The target is a bacterial CENP-V/GFA domain-containing protein: MTTYTGSCHCGAVRFEVEAEIDHVRVCDCSICSMRGALNVRVPKENLRLLTPWEDLSLYRWGSRTAKDYFCPRCGILPFRLPSDPTPRELREGVRPFDGWAVNVRCLQGIDFDSLPVRRIHGSRIRLEPT

The starting binder is a nanobody (VHH): QVQLVESGGGVVQPGRSLRLSCAASGFTFSDEFGGWYRQAPGKQRELVASINLDIGLTNYADSVKGRFTISRDNSKNTMYLQMNSLKPEDTAVYYCATVDRLGGIRKRYWGQGTQVTVSS

Computed backbone of the complex, before any changes:
Amino acid sequence: MTTYTGSCHCGAVRFEVEAEIDHVRVCDCSICSMRGALNVRVPKENLRLLTPWEDLSLYRWGSRTAKDYFCPRCGILPFRLPSDPTPRELREGVRPFDGWAVNVRCLQGIDFDSLPVRRIHGSRIRLEPT
Amino acid sequence: QVQLVESGGGVVQPGRSLRLSCAASGFTFSDEFGGWYRQAPGKQRELVASINLDIGLTNYADSVKGRFTISRDNSKNTMYLQMNSLKPEDTAVYYCATVDRLGGIRKRYWGQGTQVTVSS
């Protein structure tokens, strides 16, 4: 378990994350694909915000359960709470995740290009079969 | 008209407690964010505590962690700062702040401040 320091680009948002980072996640959901995020999942208690919550802006979507926190000054989204599973996803065995998806590009001291990539199909309830 | 009014400041001896209140009028505190800040003479305004009520998370400046507690009572449209074990270093003007989305525009609001003086 390592403590990483993270920030947005302009520095107005700063935080710490306790995590064991041995891979990164690439999600194809609409917002993650648009931002090009490399994510790591951490428990809710493992992220500590060092700057005021009110210096962030919040974007809610996906039945309004997805919560995307971004710096309104520079536009960087350093962490988010993923949406609750849809009813379809629940029937298919997807479990709720109660924690953060943190953009590892915002963390200091990580060679994220050297980490294994796990692709996640979080935007799709069911992929078109081939 | 949106107003934030701080109250509860005063002069106290070290080790005592004070409870600051921030009452909002002209709008309802959002489900999202609020905070307390302070400014000592000759220093920049600094964060004391902030709260994300939507997900129940708070953060505190290291200098007040374990001594101060931020909270909000939505039924009274009021945000609080409980200050325990006060030290002379806590002497400052304390401000509350919140963010509101009036008409789709994000706007930050500040109170006028309340003086807290900790001296023997």

Residues are numbered sequentially along each chain, without an antibody scheme. The site centres on a short target helix carrying Trp53, Glu54 and Asp55, bordered by loop residues such as Pro52 and Arg60 and strand residues such as Leu49, Leu58, Lys67 and Tyr69. The nanobody meets it with all three CDRs and part of its framework. All structures are computed, and calculation rather than experiment decides whether a mutation strengthens, weakens or maintains binding. Each binder mutant is built on and compared with the current lead, initially the starting design.

## Mutant 1

S50H+N52V+I55E+N59L alters CDR2. Ser50 hydrogen-bonds to the target's Trp53 backbone, Asn52 to its Tyr69, and Asn59 to its Leu49 and Thr51 backbone, while Ile55 rests against its Leu81 and Trp100. Predicted binding is greatly reduced, and no reliable pose emerges. Lost hydrogen bonds and a charge at a hydrophobic patch are plausible causes, but cannot be separated.

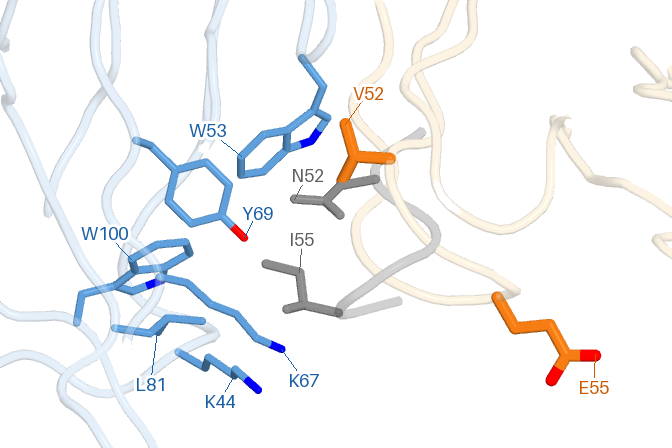
I55E and N52V overlaid on the earlier pose near target Trp53, Tyr69, Leu81 and Trp100, with old side chains gray, new ones orange and target residues blue. Dashes in these pictures mark polar contacts in a single prediction; the description keeps to bonds found in a majority of the models.

## Mutant 2

R101L replaces a CDR3 arginine that only grazes target Leu58. The mutant scores about level with the current lead and is not retained. Leucine makes marginal contact with target Ser57 and Leu58, and binder Arg106 loses its hydrogen bond to that serine. Neither side chain at 101 appears to contribute much here.

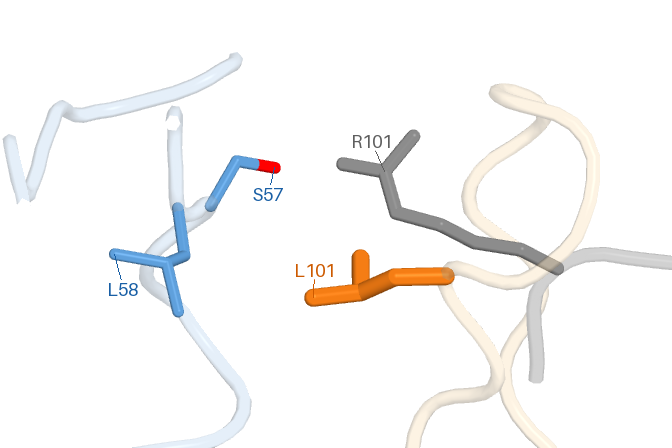
R101L beside target Ser57 and Leu58.

## Mutant 3

T58S+R101L pairs the same mutation with a change to CDR2 Thr58, which lies just within reach of target Trp53. The modelled interface improves, making this the current lead. Leu101 now sits against target Leu58 and binder Asp31 meets target Arg60, although binder Arg106 again loses its bond to target Ser57. Comparison with mutant 2 implicates T58S, alone or in concert with the leucine. Serine still hardly contacts the target, so its effect is probably indirect.

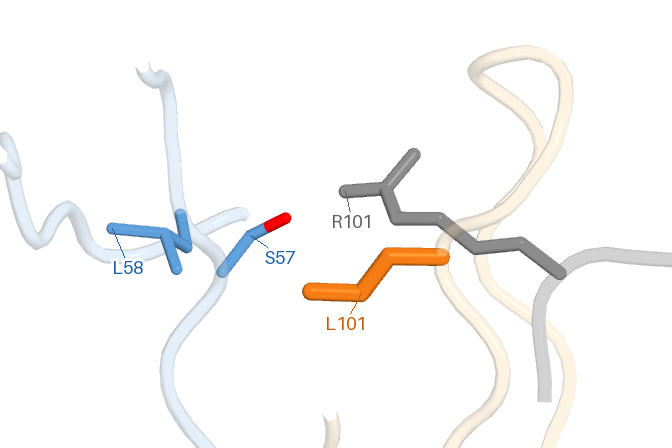
R101L, as modelled in mutant 3, with target Ser57 and Leu58.

## Mutant 4

N52D+L57R puts two charges into CDR2. Asn52 lies against target Trp53 and bonds to Tyr69, while Leu57 covers target Trp53 and Trp100. The pair is expected to hurt. Asp52 keeps the asparagine's contacts and adds a salt bridge to target Lys67; Arg57 reaches the target backbone at Lys44 and Leu47 but leaves Trp100. Binder Asp31 also parts from target Arg60. The new polar contacts may not repay these losses and the cost of desolvating charges.

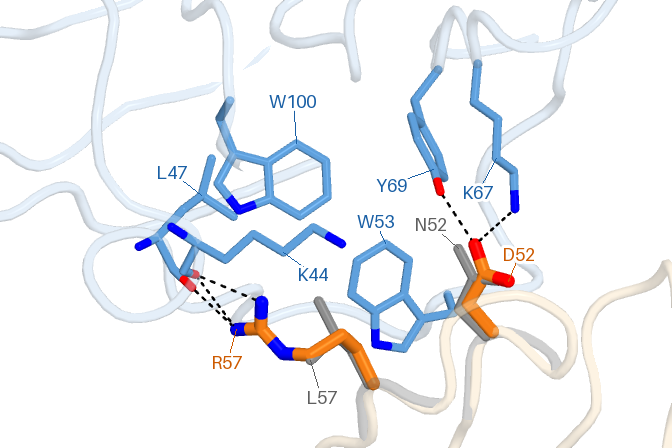
L57R and N52D among target Lys44, Leu47, Trp53, Lys67, Tyr69 and Trp100.

## Mutant 5

N52F+D54W places aromatics at Asn52, the partner of target Trp53 and Tyr69, and at Asp54, which forms a salt bridge with target Lys67. The mutant scores far below the current lead. It cannot be placed with confidence, perhaps because the rings crowd CDR2 while removing both polar interactions.

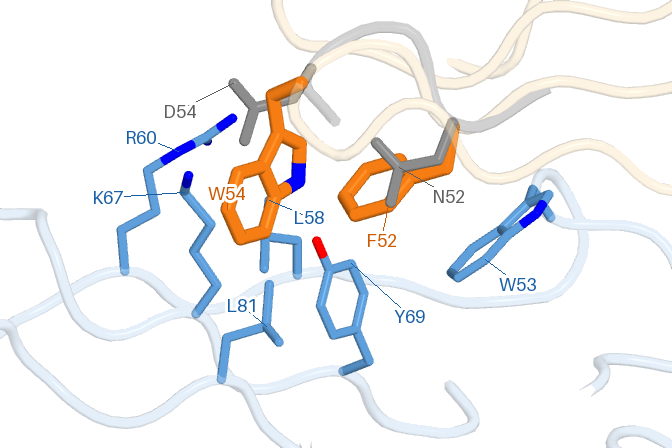
D54W and N52F overlaid on the earlier pose near target Trp53, Arg60, Lys67 and Tyr69.

## Mutant 6

S50N enlarges the CDR2 serine that fits against target Pro52 and Trp53 and bonds to the latter's backbone. This single mutation sharply reduces predicted binding. Asparagine makes the same contacts, so they do not explain the result. Elsewhere, binder Phe33 leaves target Ser57 and binder Arg108 loses its salt bridge to target Asp55, suggesting that the extra bulk shifts the fit.

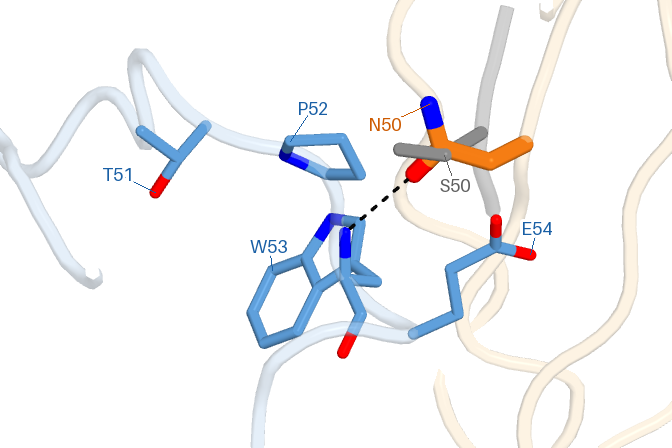
S50N beside target Thr51, Pro52, Trp53 and Glu54.

## Mutant 7

G34L+A97L+L101P+R108H spans CDR1 and CDR3. Gly34 and Ala97 skim target Glu54, Leu101 contacts target Leu58, and Arg108 pairs with target Asp55. The modelled interface deteriorates severely, leaving no dependable pose. Two bulkier side chains, a proline constraint and a lost positive charge could each contribute.

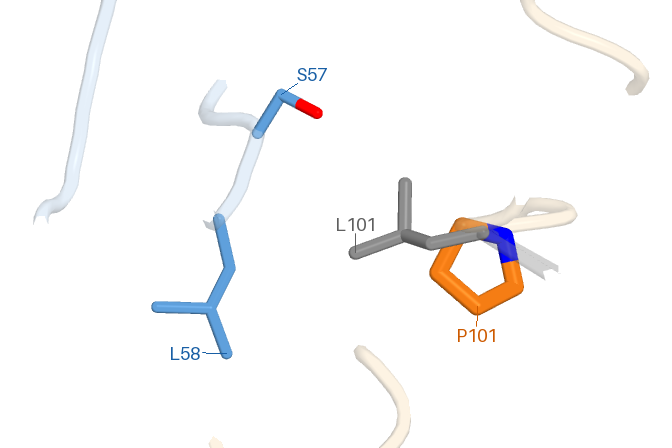
L101P overlaid on the earlier pose beside target Ser57 and Leu58.

## Mutant 8

I55V+V99H shortens Ile55, which touches target Leu81 and Trp100, and enlarges CDR3 Val99, which adjoins target Glu54. Predicted binding falls steeply. Val55 contacts target Lys67 and Leu81 but misses Trp100, while His99 gains a hydrogen bond to the target's Glu54 backbone. Binder Asp31 and Phe33 lose target Arg60 and Ser57, respectively. Poorer hydrophobic coverage or displacement by the histidine could be responsible.

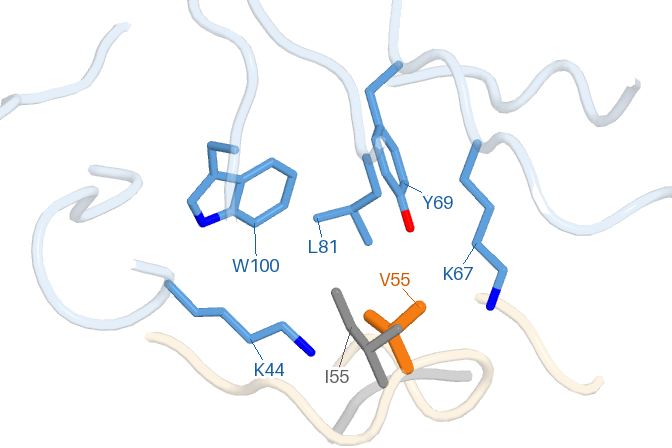
I55V with target Lys67, Leu81 and Trp100.

## Mutant 9

N59V removes the CDR2 amide that hydrogen-bonds to the target backbone at Leu49 and Thr51. The mutant scores above the current lead and replaces it. Valine settles against target Leu49, and binder Ser50 gains a hydrogen bond to target Glu54. Nonpolar contact can apparently substitute here for hydrogen bonds, whose net value may be modest when water competes for them.

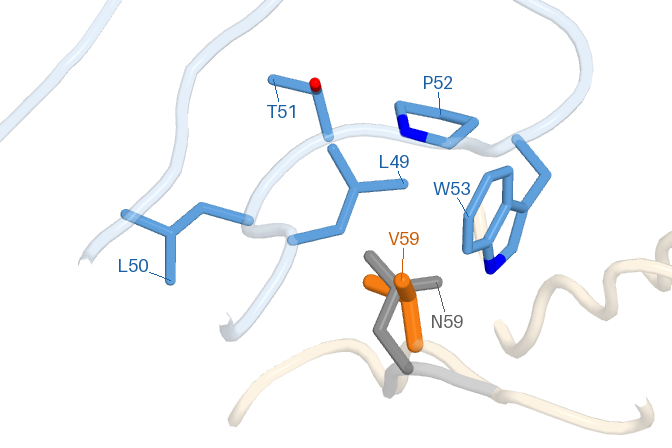
N59V alongside the target segment from Leu49 to Trp53.

## Mutant 10

N52S shortens the asparagine that touches target Trp53 and bonds to target Tyr69. The mutation is expected to hurt considerably. Serine keeps the tryptophan contact but loses the hydrogen bond, and binder Asp31 separates from target Arg60. New contacts from binder Ile55 to target Trp53 and binder Arg106 to target Ser57 do not compensate. Asparagine's reach probably matters.

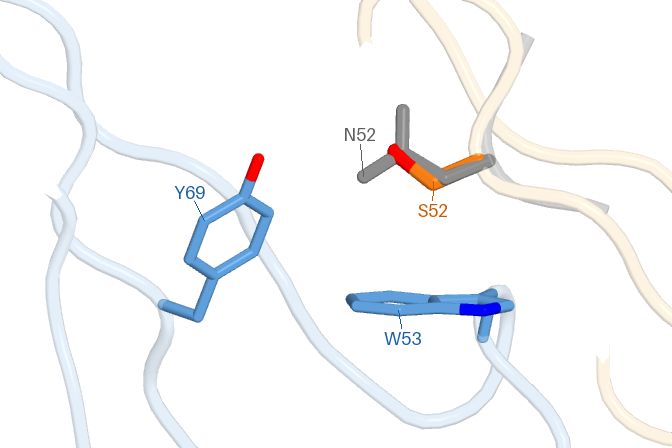
N52S with target Trp53 and Tyr69.

## Mutant 11

G34L+N52E+A97F+R108K enlarges Gly34 and Ala97, both at the fringe of target Glu54. It also replaces Asn52, bonded to target Tyr69, and Arg108, which engages target Asp55 and the Glu54 backbone. The result scores far below the current lead, with no trustworthy pose. Overfilling the small positions or disturbing position 52 would be a reasonable explanation.

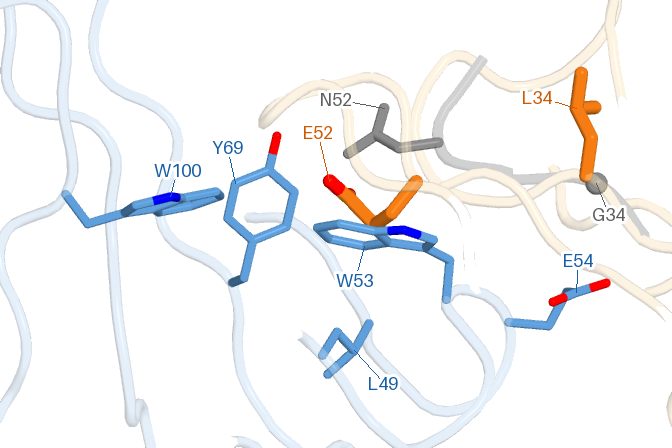
N52E and G34L overlaid on the earlier pose near target Trp53, Glu54 and Tyr69.

## Mutant 12

In L57I+S58F+V59S+L101I, the outgoing Leu57 lies on target Trp53, which Ser58 merely brushes. Val59 meets target Leu49, and Leu101 meets target Ser57 and Leu58. Predicted binding is much reduced, and the new contacts are uncertain. Branching near the backbone, added bulk at 58 or lost nonpolar contact at 59 may disrupt the fit.

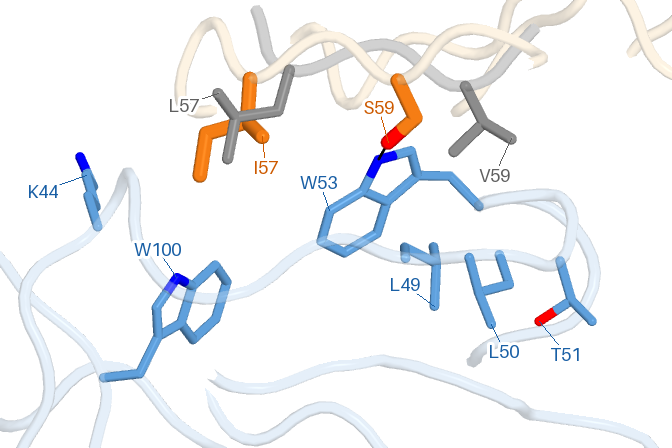
L57I and V59S near target Leu49, Thr51, Trp53 and Trp100.

## Mutant 13

S50T+V99T adds a methyl group to Ser50, bonded to target Glu54 and the Trp53 backbone, and a hydroxyl to position 99, where valine flanks that glutamate. The modelled interface deteriorates. Thr50 keeps the glutamate bond but loses the backbone one, and Thr99 scarcely reaches the target. Target Glu54 gains a salt bridge to binder Arg108 but loses contacts with binder Gly35 and Tyr37. This region seems sensitive even to conservative changes.

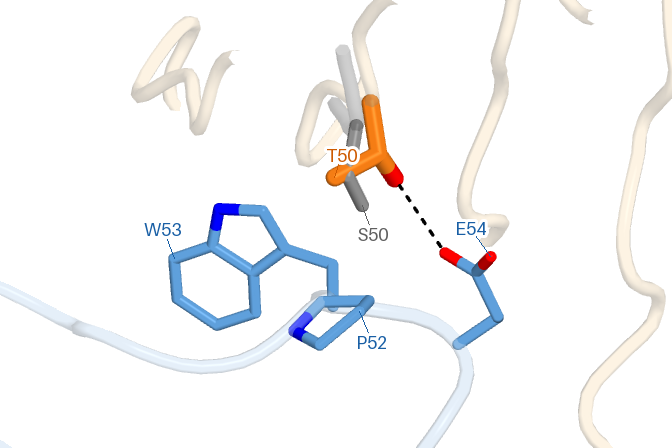
S50T beside target Pro52, Trp53 and Glu54.

## Mutant 14

G35K+S58N+A97V+L101N changes Gly35, whose backbone bonds to target Glu54, and Leu101, which lies along target Ser57 and Leu58. Ser58 and Ala97 have only glancing contacts, with target Trp53 and Glu54. The combination is expected to hurt badly, and yields no convincing pose. Lysine may lack room at 35 despite its complementary charge, although no single cause is isolated.

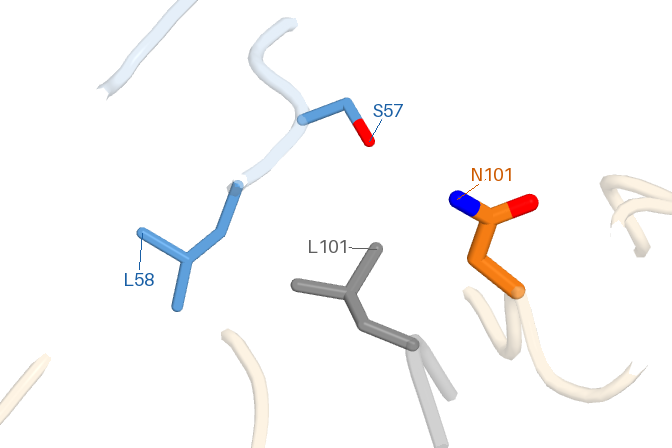
L101N overlaid on the earlier pose beside target Ser57 and Leu58.

## Mutant 15

F33A+D54A+V59N+R108K truncates CDR1 Phe33, which spreads over target Trp53, Glu54, Leu56, Ser57 and Tyr69. It also replaces Asp54 and Arg108, salt-bridged to target Lys67 and Asp55, and Val59, next to target Leu49. Predicted binding is improved, and the mutant becomes the current lead.

Ala33 still touches target Trp53 and Glu54, Ala54 makes little contact, Asn59 recovers its backbone hydrogen bonds, and Lys108 pairs with target Glu54. Binder Asp31 takes over the bridge to target Lys67, while binder Leu101 meets target Glu54 and forms a main-chain hydrogen bond with target Leu58. Some contacts disappear, including the bond from binder Gly35. Removing the phenyl ring may let CDR3 settle closer, but the gain belongs to the set as a whole.

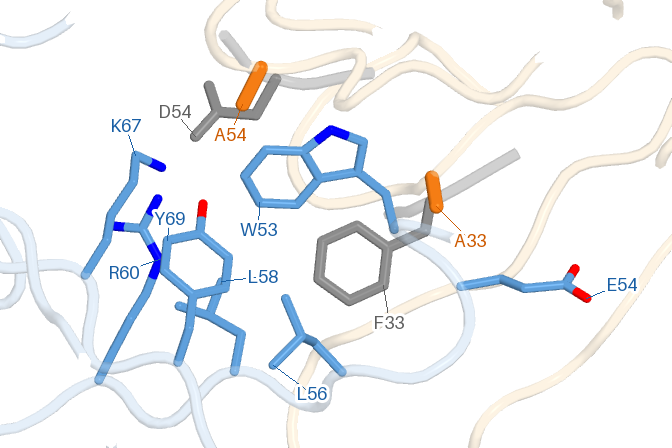
F33A and D54A near target Trp53, Glu54, Leu56, Lys67 and Tyr69.

## Mutant 16

D31E+N52M+N59W+R106Y alters four polar residues. Asp31 bridges target Arg60 and Lys67, Asn52 bonds to target Tyr69, and Asn59 to the target's Leu49 and Thr51 backbone. Arg106 bonds to target Ser57 and the backbone of Glu54 and Leu56, and leans on target Pro72. The mutant scores far lower and has no well-defined pose, plausibly because so many directional interactions are disturbed together.

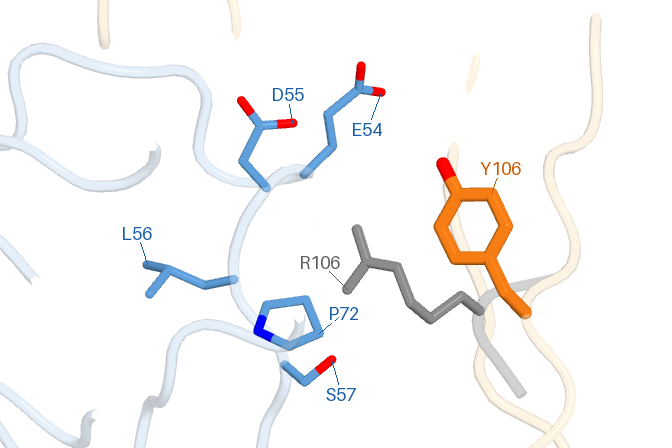
R106Y overlaid on the earlier pose near target Glu54, Leu56, Ser57 and Pro72.

## Mutant 17

D31Y+N52R+L57V+R106Y affects the salt bridges of Asp31 and the hydrogen bonds of Asn52 and Arg106 just described, along with Leu57's contact with target Trp53 and Trp100. Predicted binding drops markedly. Without a credible pose the cause is unresolved, though tyrosine is unlikely to reproduce either aspartate's charge pairing or arginine's spread of hydrogen bonds.

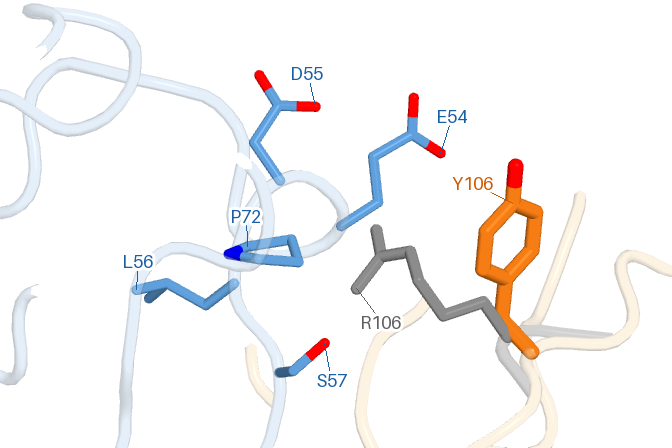
R106Y of mutant 17 overlaid on the earlier pose near target Glu54 to Ser57 and Pro72.

## Mutant 18

S58M+L101M introduces methionine at Ser58, peripheral to target Trp53, and at Leu101, which touches target Glu54 and pairs its backbone with target Leu58. The modelled interface deteriorates greatly. Met58 remains peripheral, and Met101 holds no steady contact. Despite a few gains elsewhere, binder Asp31 loses target Leu58 and Lys67, and binder Leu57 loses its backbone bond to target Trp53. Either mutation could have unsettled its loop.

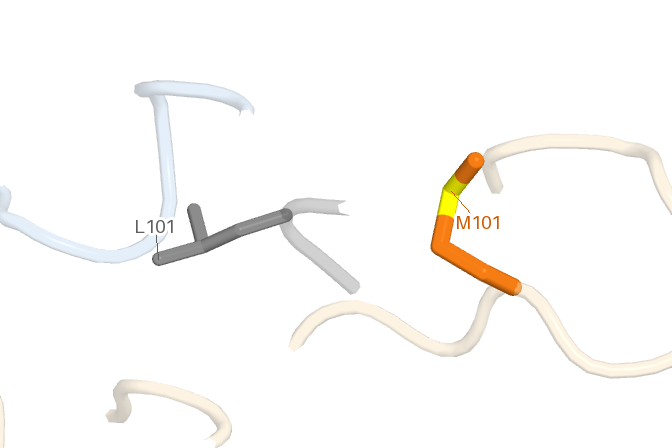
L101M, with the earlier binder overlaid on the new pose and no target residue near enough to draw.

## The preferred design

Mutant 15 ranks highest, scoring far above the starting design with a confidently predicted interface. Its net mutations are F33A+D54A+T58S+R101L+R108K, since position 59 has returned to asparagine.

Its sequence is: QVQLVESGGGVVQPGRSLRLSCAASGFTFSDEAGGWYRQAPGKQRELVASINLAIGLSNYADSVKGRFTISRDNSKNTMYLQMNSLKPEDTAVYYCATVDLLGGIRKKYWGQGTQVTVSS

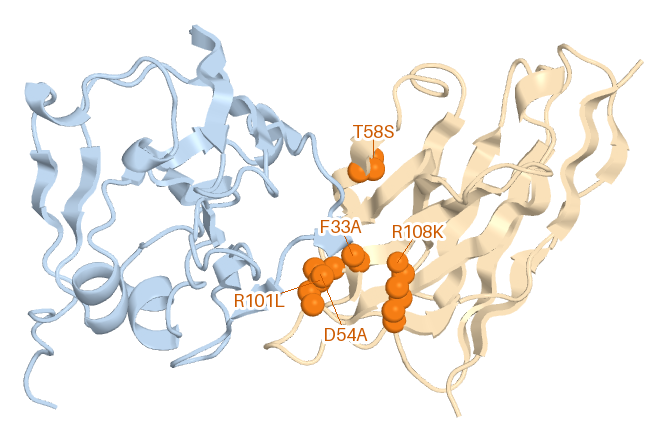
The whole final complex, with the target pale blue, the binder pale orange and side chains that differ from the start as orange spheres.

The predictions favor a binder that fits closely around target Trp53 and Glu54. The clearest preferences, supported by single mutations, are a small serine at binder position 50, bonding to the target backbone, and asparagine at 52, reaching target Tyr69. Aliphatic binder residues Ile55 and Leu57 cover the hydrophobic patch of target Trp53, Leu81 and Trp100. Binder position 59 accommodates valine or asparagine, and serine at 58 is favored alongside leucine at 101.

Other preferences rest on the final model and on combined mutations. Target Glu54 is surrounded by the binder's nonpolar Ala33, Val99 and Leu101, with binder Tyr37 and Lys108 as polar partners. An acidic binder Asp31 complements target Arg60 and Lys67, while the CDR3 backbone and binder Arg106 hydrogen-bond along the target from Glu54 to Leu58. The predictions disfavor larger residues at binder position 50 and every tested replacement at 52, as well as combinations that enlarge 34, 35 or 97, put bulk at 58, or shorten or charge 55 and 57.